# Shaping an antibody against a Haloprofundus MmcQ/YjbR protein

The target is an MmcQ/YjbR family DNA-binding protein from Haloprofundus.

Target sequence: MVYPSAERSGRLSEAFENLVLSWPGVRISHRNGYATYCVGDRPFAVVDGMRLALTDLTSEAREALEKEWFADPFRGETGIVETWATVCISPDELESLLPFVRRSYEMARGVEW

Starting antibody Fv, each chain numbered sequentially: VH: DVQLQESGPGLVKPSQSLSLTCTVTGYSITSGHFWNWIRQFPGNKLEWMGYISYSGSTGYNPSLKSRISITRDTSKNQFFLQLNSVTTEDTATYYCAILRNRTNYWGQGTLVTVSA VL: DIVLTQSPTIMSVSPGEKVTLTCSASSSINNNLLYWYQQKPGSSPKVWIYSTSRLASGVPARFSGSGSGTSYSLTISSMEAEDAASYFCLQTEDLPRTFGGGTKLELK

In silico complex, binder last:
């Protein structure tokens, strides 16, 4: 069994953990094979390979993200989640999405909205 | 309506430094994105030179690392390229750009010729 | 560095013909991070295809993209005059970002 890109596909989840794991209340669970980042019971992000899905954006934030990035609905094994804004990025680009990651996190946390 | 516009001298002598300005309108360079310099040589080859991020961090192409500096002035919403010790091989059209965004945010480019 | 090789450098094609442009990578790339740019003379490059196969806004449906690993292609099902341009692949998986050398597509 050969996984030539296994180390490369894990790079985004490692970078994302390093970015958010110190934020209050963040925990990681694995659901349906995806690394799911939650605050309490509420997910705010999913990482799968080089895909980052932000799962708790308002429609206004999602529209803003779609103006700036190629963002698509999340396409999972069991179907499409239309409300998850999914971007494809390398780990070195993660900082550029921080404003949107923070907005998803804060919505899931319930602090600003 | 983000716009990027390159400016600077079009002619530079060998061994001197090349200095260019990218002026950004319609978006604050501290609000997001990586702000890139890319050049296109005669013969059309494109080379990514480096970036400055919205937070001020930089990344450079290793082929240029000893000669390149990218800085910014956030009060003017501008970022800058300096390339030291130029040779005729640095003759190119220089672009400032945001890569990978849905809207094509590249400047129109500025030709810099390095000639004695 | 991930080297992207495009061949041929120049391709001349008659209207209505199918066009296939290739981009080969020196190492495997996650195909979500492979792009194609179109550039017309006097203009800056424009993103044309993202994530290997997804068309940017306004790109005609006659364009398609495919590939994985080290082998990628851009296809035009039927050449139109407006498709004459240079086409570049780009990878964004690693720093430095690297472009292919480009293929200039000309109308015969």
């Amino acid at each position: 069994m050969v996984y030539p890109s296994a180390e490369r596909s894990g790079r985004l989840s490692e970078a994302f953990e390093n970015l958010v794991l110190s934020w209050p209340g963040v925990r990681i669970s694995h659901r349906n094979g995806y690394a799911t980042y939650c605050v309490g019971d509420r997910p705010f992000a999913v990482v799968d390979g080089m895909r980052l899905a932000l799962t708790d954006l308002t429609s206004e934030a999602r529209e803003a993200l779609e103006k700036e990035w190629f963002a698509d609905p999340f396409r999972g094994e069991t179907g499409i989640v239309e409300t998850w804004a999914t971007v494809c990025i390398s780990p070195d680009e993660l900082e550029s999405l921080l404003p949107f990651v923070r907005r998803s996190y804060e919505m899931a946390r319930g602090v600003e909205w | 309506d983000v716009q990027l516009q390159e400016s600077g001298p079009g002619l530079v002598k060998p061994s001197q430094s090349l200095s260019l300005t990218c002026t950004v309108t319609g978006y604050s360079i501290t609000s997001g994105h990586f702000w890139n310099w890319i050049r296109q040589f005669p013969g059309n080859k494109l080379e990514w030179m480096g970036y400055i991020s919205y937070s001020g961090s930089t990344g450079y192409n290793p082929s240029l690392k000893s000669r390149i500096s990218i800085t910014r002035d956030t009060s003017k919403n501008q970022f800058f390229l300096q390339l030291n010790s130029v040779t005729t091989e640095d003759t190119a059209t220089y672009y400032c750009a945001i890569l990978r965004n849905r809207t094509n945010y590249w400047g129109q480019g500025t030709l810099v010729t390095v000639s004695a | 560095d991930i080297v992207l090789t495009q061949s041929p450098t120049i391709m001349s094609v008659s209207p209505g013909e199918k066009v296939t442009l290739t981009c080969s990578a020196s190492s495997s790339i996650n195909n979500n991070l492979l792009y194609w740019y179109q550039q017309k003379p006097g203009s800056s490059p424009k993103v044309w295809i993202y994530s290997t196969s997804r068309l940017a806004s306004g790109v005609p449906a006659r364009f398609s993209g495919s590939g994985s690993g080290t082998s990628y292609s851009l296809t035009i099902s039927s050449m139109e005059a407006e498709d004459a341009a240079s086409y570049f692949c780009l990878q964004t998986e690693d720093l430095p970002r690297t472009f292919g050398g480009g293929t200039k597509l000309e109308l015969k």

All structures and binding outcomes here are computed predictions, not laboratory measurements.

## Around target Lys67, Glu68 and Phe70

Q: With the starting design as the template, or best design so far, what does heavy-chain Y27W do in CDR-H1?

A: The variant scores far below the template. Heavy-chain Tyr27 lies against target Glu68 and hydrogen-bonds to it. Tryptophan is bulkier and lacks the hydroxyl, but the variant cannot be placed reliably on the target, so the cause is uncertain.

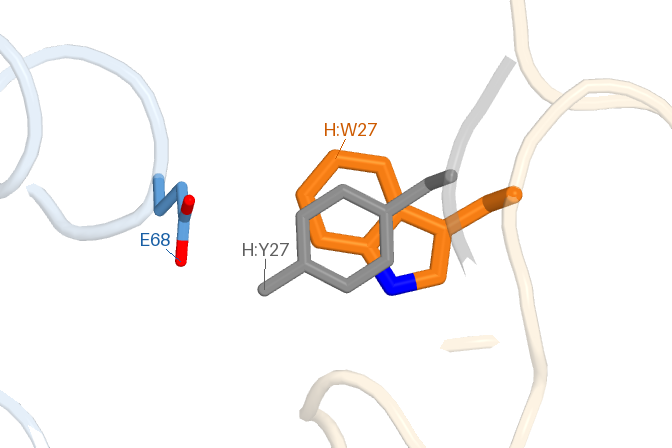
Heavy-chain Y27W beside target Glu68, with the old side chain gray, the new one orange and the target blue. Each close-up shows one of several predicted models, with close polar atoms joined by dashes; a bond that most other predictions lack is treated as absent in the text.

Q: How does light-chain Y35S fare in CDR-L1?

A: It is predicted to be severely damaging. Light-chain Tyr35 rests against target Phe70, and serine is probably too short to fill that space, although the variant yields no trustworthy model of the complex.

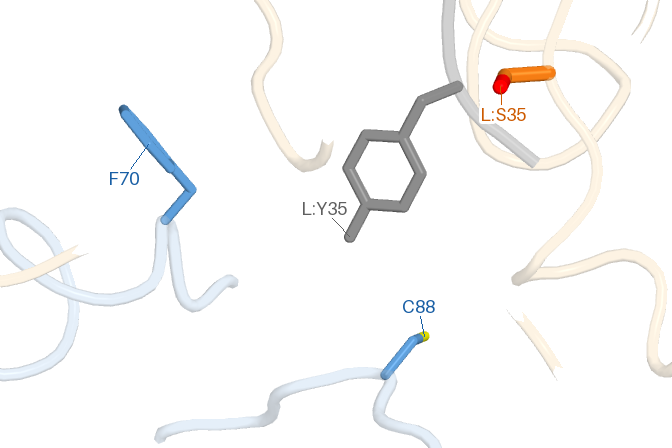
Light-chain Y35S with target Phe70 and Cys88.

Q: What follows from heavy-chain T103P in CDR-H3?

A: This variant scores above the template and takes its place. Threonine and proline both merely graze target Lys67. Elsewhere, heavy-chain Arg102 loses its hydrogen bond to the backbone of target Ala71, and light-chain Tyr35 leaves target Phe70. These contacts do not explain the gain; proline may stiffen the loop in a useful shape.

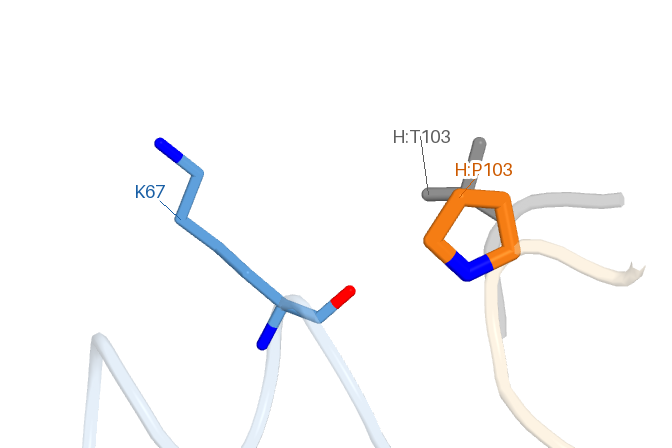
Heavy-chain T103P near target Lys67.

## Heavy-chain loops at target Glu95 and Trp69

Q: What about heavy-chain S53Q in CDR-H2?

A: The replacement is computed to be unfavorable. Serine now only brushes target Glu95, whereas glutamine presses against it. Heavy-chain Tyr51 gains a hydrogen bond to target Asp92, while heavy-chain Arg100 loses contact with target Ile89. The longer side chain may crowd the site.

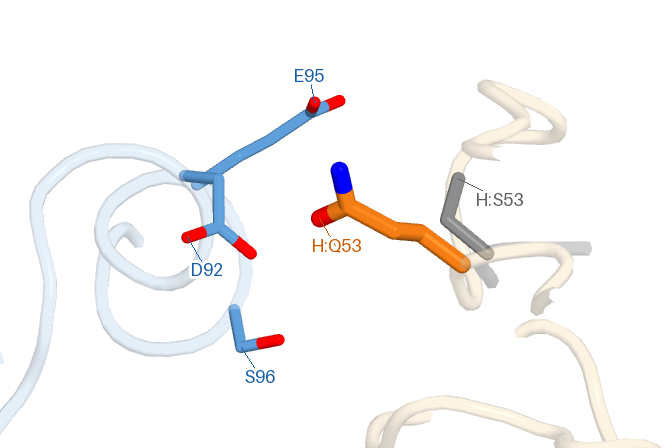
Heavy-chain S53Q with target Asp92, Glu95 and Ser96.

Q: How does CDR-H3 respond to heavy-chain N101S?

A: The variant scores about level with the template and is set aside. Asparagine packs against target Trp69, while serine just skims target Glu68, Trp69 and Phe70. That packing appears to contribute little in this template.

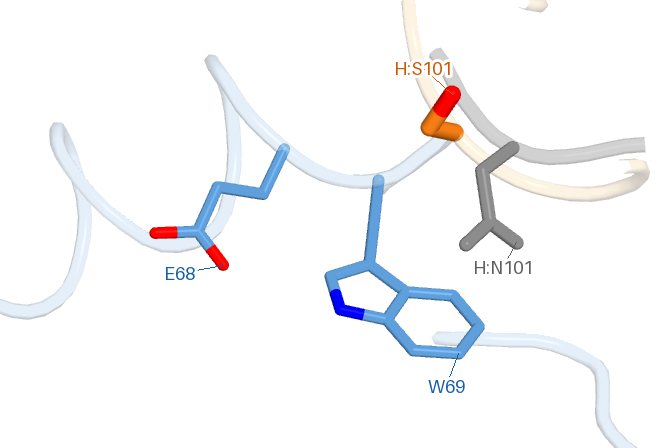
Heavy-chain N101S near target Glu68 and Trp69.

## CDR-L1 at the hydrophobic surface

Q: What happens with light-chain Y35M?

A: It scores below the template. Tyrosine no longer has a lasting target contact, and methionine scarcely reaches target Phe70. Heavy-chain Arg100 also parts from target Ile89. Since serine and methionine both fall short, the aromatic ring may support the antibody's own loops.

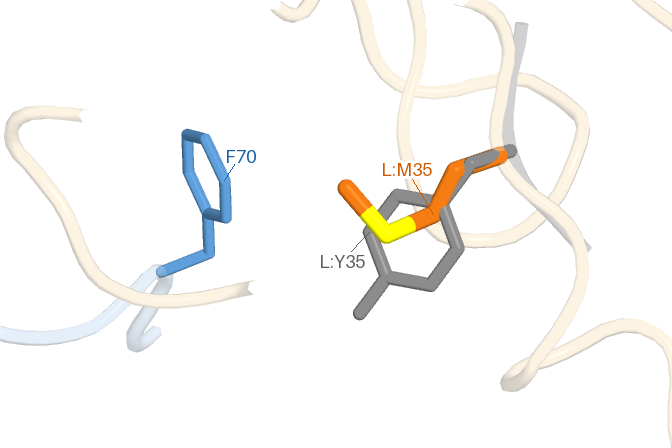
Light-chain Y35M near target Phe70.

Q: What is the effect of light-chain L33F?

A: It is predicted to be damaging. Leucine and phenylalanine both contact target Met50, Cys88, Ile89 and Ser90. However, light-chain Asn30, light-chain Val47 and heavy-chain Arg100 lose their packing against target Met50, Phe70 and Ile89, respectively. The larger, rigid ring may prop the surfaces apart.

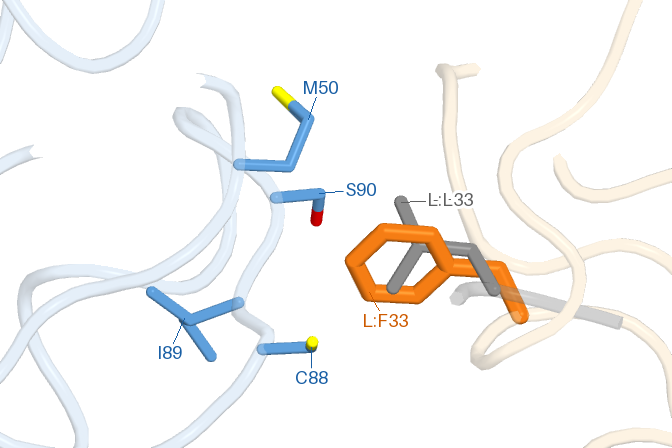
Light-chain L33F among target Met50, Cys88, Ile89 and Ser90.

## CDR-H2, CDR-H3 and the acidic helix

Q: Where does heavy-chain G59Y, in CDR-H2, lead?

A: It is predicted to be tolerated, without benefit, so glycine stays. Neither residue steadily engages the target. Heavy-chain Phe34 loses target Asp92 and heavy-chain Arg100 loses target Ile89, which suggests that the latter loss alone does not explain the earlier setbacks.

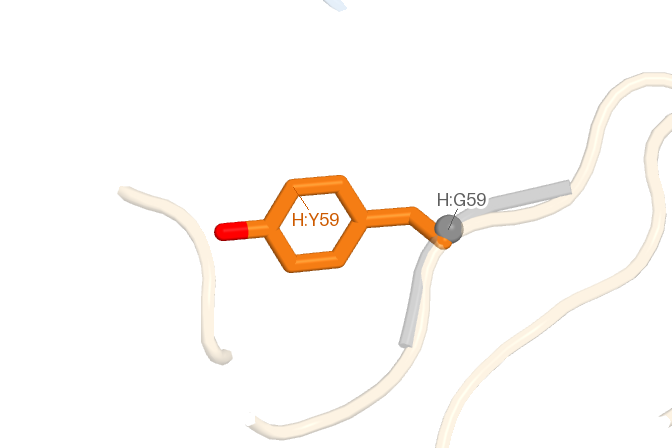
Heavy-chain G59Y, with no target residue close enough to draw.

Q: What does heavy-chain S53I do?

A: The variant scores below the template. Where serine only brushes target Glu95, isoleucine meets both Glu95 and Ser96. Heavy-chain Arg100 loses target Ile89, and light-chain Ala56 loses target Phe70. Polar glutamine and hydrophobic isoleucine both score lower, pointing to size as the likely problem.

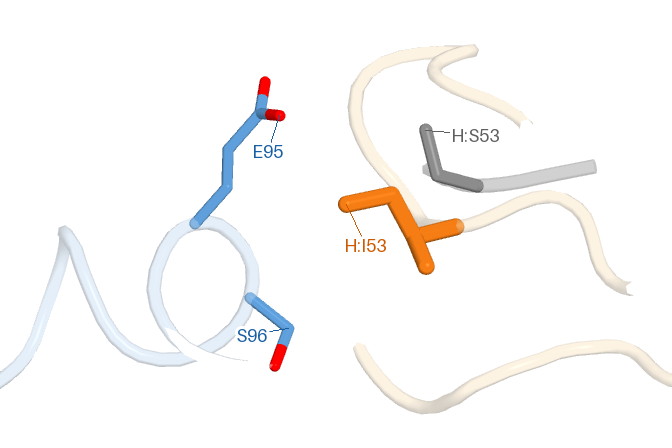
Heavy-chain S53I beside target Glu95 and Ser96.

Q: How does heavy-chain R100G fare in CDR-H3?

A: It is computed to be favorable and joins the template. Arginine forms a salt bridge with target Glu93, packs against target Ile89 and Glu93, and hydrogen-bonds to the backbone of target Cys88. Glycine gives all this up and only grazes target Phe70.

Its neighbor, heavy-chain Asn101, now rests against target Phe70, makes a backbone-to-backbone hydrogen bond with it, and bonds to the target Cys88 backbone, while heavy-chain Arg102 leaves Phe70. Glycine's small size and flexibility probably permit a loop arrangement worth more than arginine's contacts.

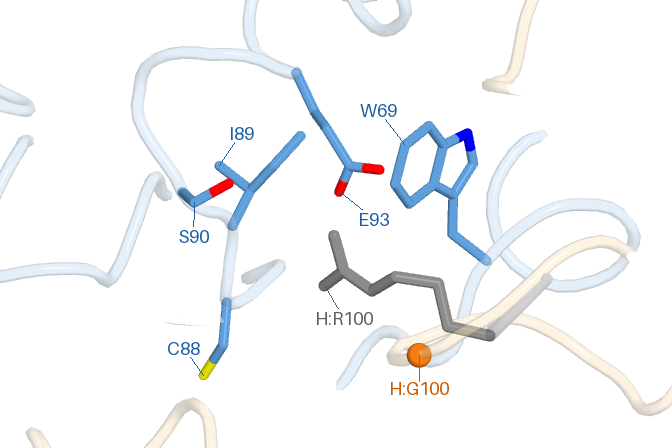
Heavy-chain R100G with target Trp69, Cys88, Ile89, Ser90 and Glu93.

Q: What comes of heavy-chain Y54F in CDR-H2?

A: The replacement is predicted to be advantageous and is carried forward. Both rings lie against target Glu95 and Ser96, but phenylalanine lacks tyrosine's hydrogen bond to the Glu95 backbone. No new contact accounts for the gain; perhaps that bond does not repay the cost of stripping water from the hydroxyl.

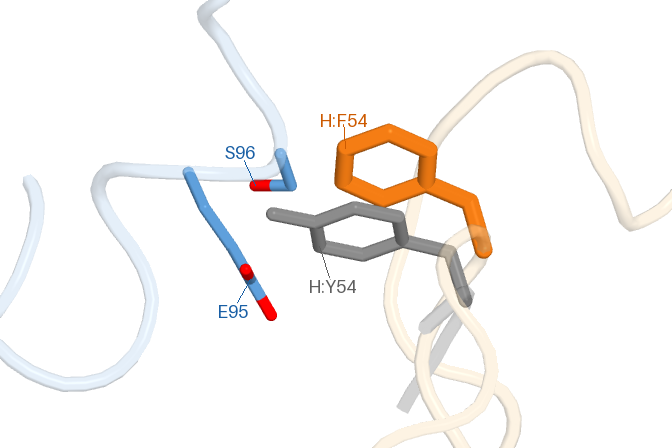
Heavy-chain Y54F beside target Glu95 and Ser96.

## CDR-L1, CDR-H1 and the light-chain framework

Q: What does light-chain I29V do in CDR-L1?

A: It is computed to be neutral, and the template keeps isoleucine. Neither side chain has a lasting target contact, and trimming one carbon apparently leaves the loop undisturbed.

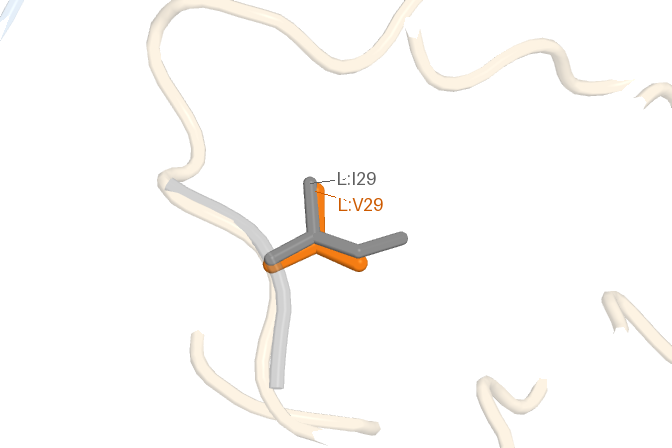
Light-chain I29V, with no target residue near enough to show.

Q: What about heavy-chain H33Y in CDR-H1?

A: This variant scores below the template. Either ring contacts target Glu68 and Trp69, but heavy-chain Tyr27 loses its packing against Glu68 and heavy-chain Ser55 its hydrogen bond to target Glu95. The larger ring may nudge neighboring loops out of position.

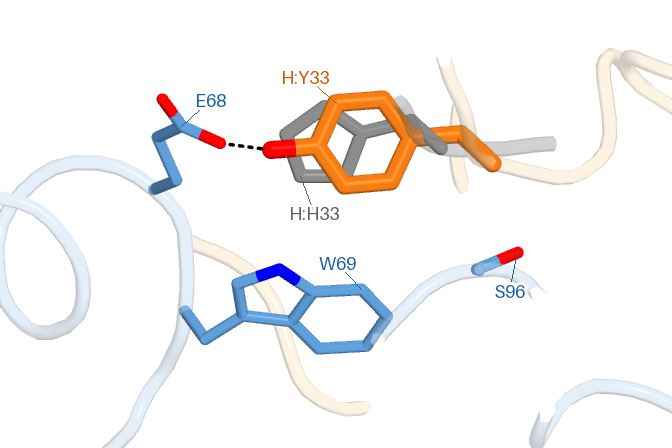
Heavy-chain H33Y with target Glu68, Trp69 and Ser96.

Q: How does the framework replacement light-chain Y50I fare?

A: It is computed to be unfavorable. Tyrosine spans target Phe70 and Asp72 and hydrogen-bonds to the latter, while isoleucine retains only Phe70. Heavy-chain Pro103 and light-chain Arg54 gain packing against Phe70 as heavy-chain Asn101 loses it, and Arg54 moves clear of the like-charged target Arg75. The gains seemingly cannot offset the lost contacts.

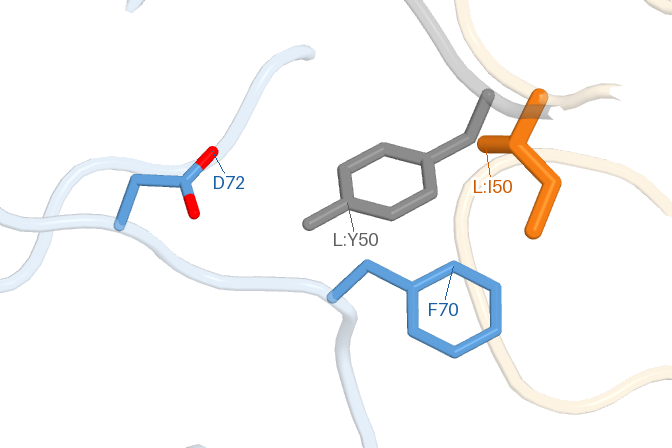
Light-chain Y50I beside target Phe70 and Asp72.

## CDR-H3 between target Lys67 and Cys88

Q: What happens with heavy-chain Y105H?

A: It is predicted to be tolerated but no better, and is not adopted. Tyrosine hardly reaches target Lys67 and histidine makes no sustained contact, so little seems to be at stake.

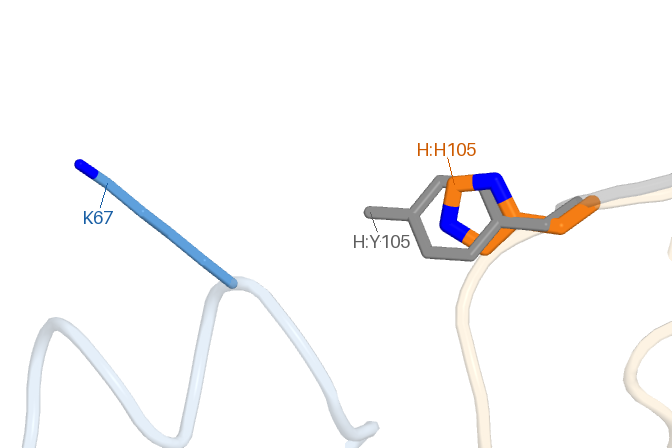
Heavy-chain Y105H near target Lys67.

Q: What is the effect of heavy-chain N101D?

A: The variant scores far below the template. Asparagine packs against target Phe70 and Cys88 and hydrogen-bonds to both backbones. Aspartate instead sits against target Trp69, its negative charge near target Glu93. The antibody shifts, and heavy-chain Ser55, Arg102 and Pro103 lose contacts with target Glu95, Glu93 and Trp69, respectively. Repulsion and the loss of the amide's hydrogen-bond donor are likely causes. The earlier tolerance of serine dates from before R100G, when these backbone bonds were absent.

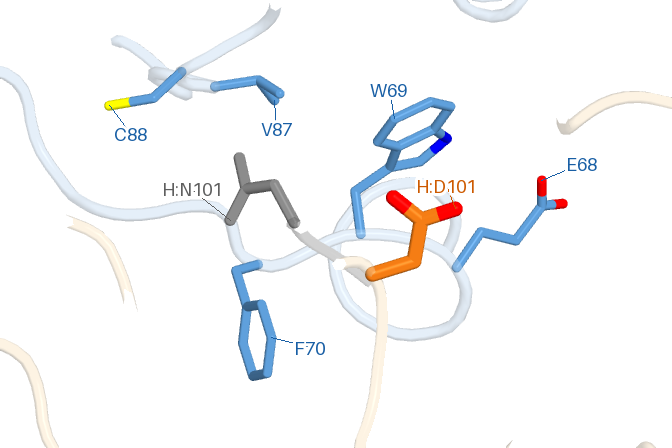
Heavy-chain N101D with target Glu68, Trp69, Phe70, Val87 and Cys88.

## The interface as a whole

The best design carries heavy-chain Y54F+R100G+T103P and scores far above the start, with a confidently modelled interface.

Its sequence: VH: DVQLQESGPGLVKPSQSLSLTCTVTGYSITSGHFWNWIRQFPGNKLEWMGYISFSGSTGYNPSLKSRISITRDTSKNQFFLQLNSVTTEDTATYYCAILGNRPNYWGQGTLVTVSA VL: DIVLTQSPTIMSVSPGEKVTLTCSASSSINNNLLYWYQQKPGSSPKVWIYSTSRLASGVPARFSGSGSGTSYSLTISSMEAEDAASYFCLQTEDLPRTFGGGTKLELK

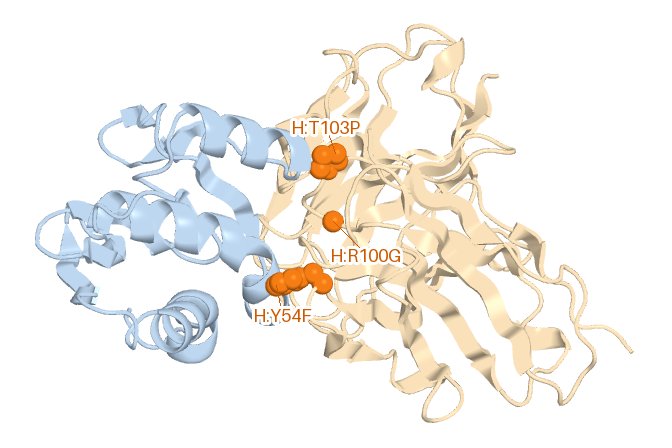
The final complex, with the target pale blue, the antibody pale orange and the side chains changed by heavy-chain Y54F+R100G+T103P as orange spheres.

The predictions favor a heavy-chain CDR-H3 with Gly100 and Pro103 around a neutral Asn101 that bonds to the backbones of target Phe70 and Cys88. They prefer tyrosine at heavy-chain 27 and light-chain 50, facing target Glu68 and Asp72, and at light-chain 35, perhaps as support. Light-chain Leu33 suits the patch around target Met50 and Ile89, heavy-chain His33 suits target Glu68 and Trp69, and heavy-chain Phe54 with a small Ser53 suits target Glu95 and Ser96.

Modelled salt bridges, untested by replacement, link heavy-chain Arg102 and light-chain Arg97 to the target's acidic helix, light-chain Arg54 to target Asp72, and light-chain Glu93 and Asp94 to target Arg11. The predictions argue against a negative charge at heavy-chain 101, and against extra bulk at heavy-chain 27, 33 and 53 or light-chain 33.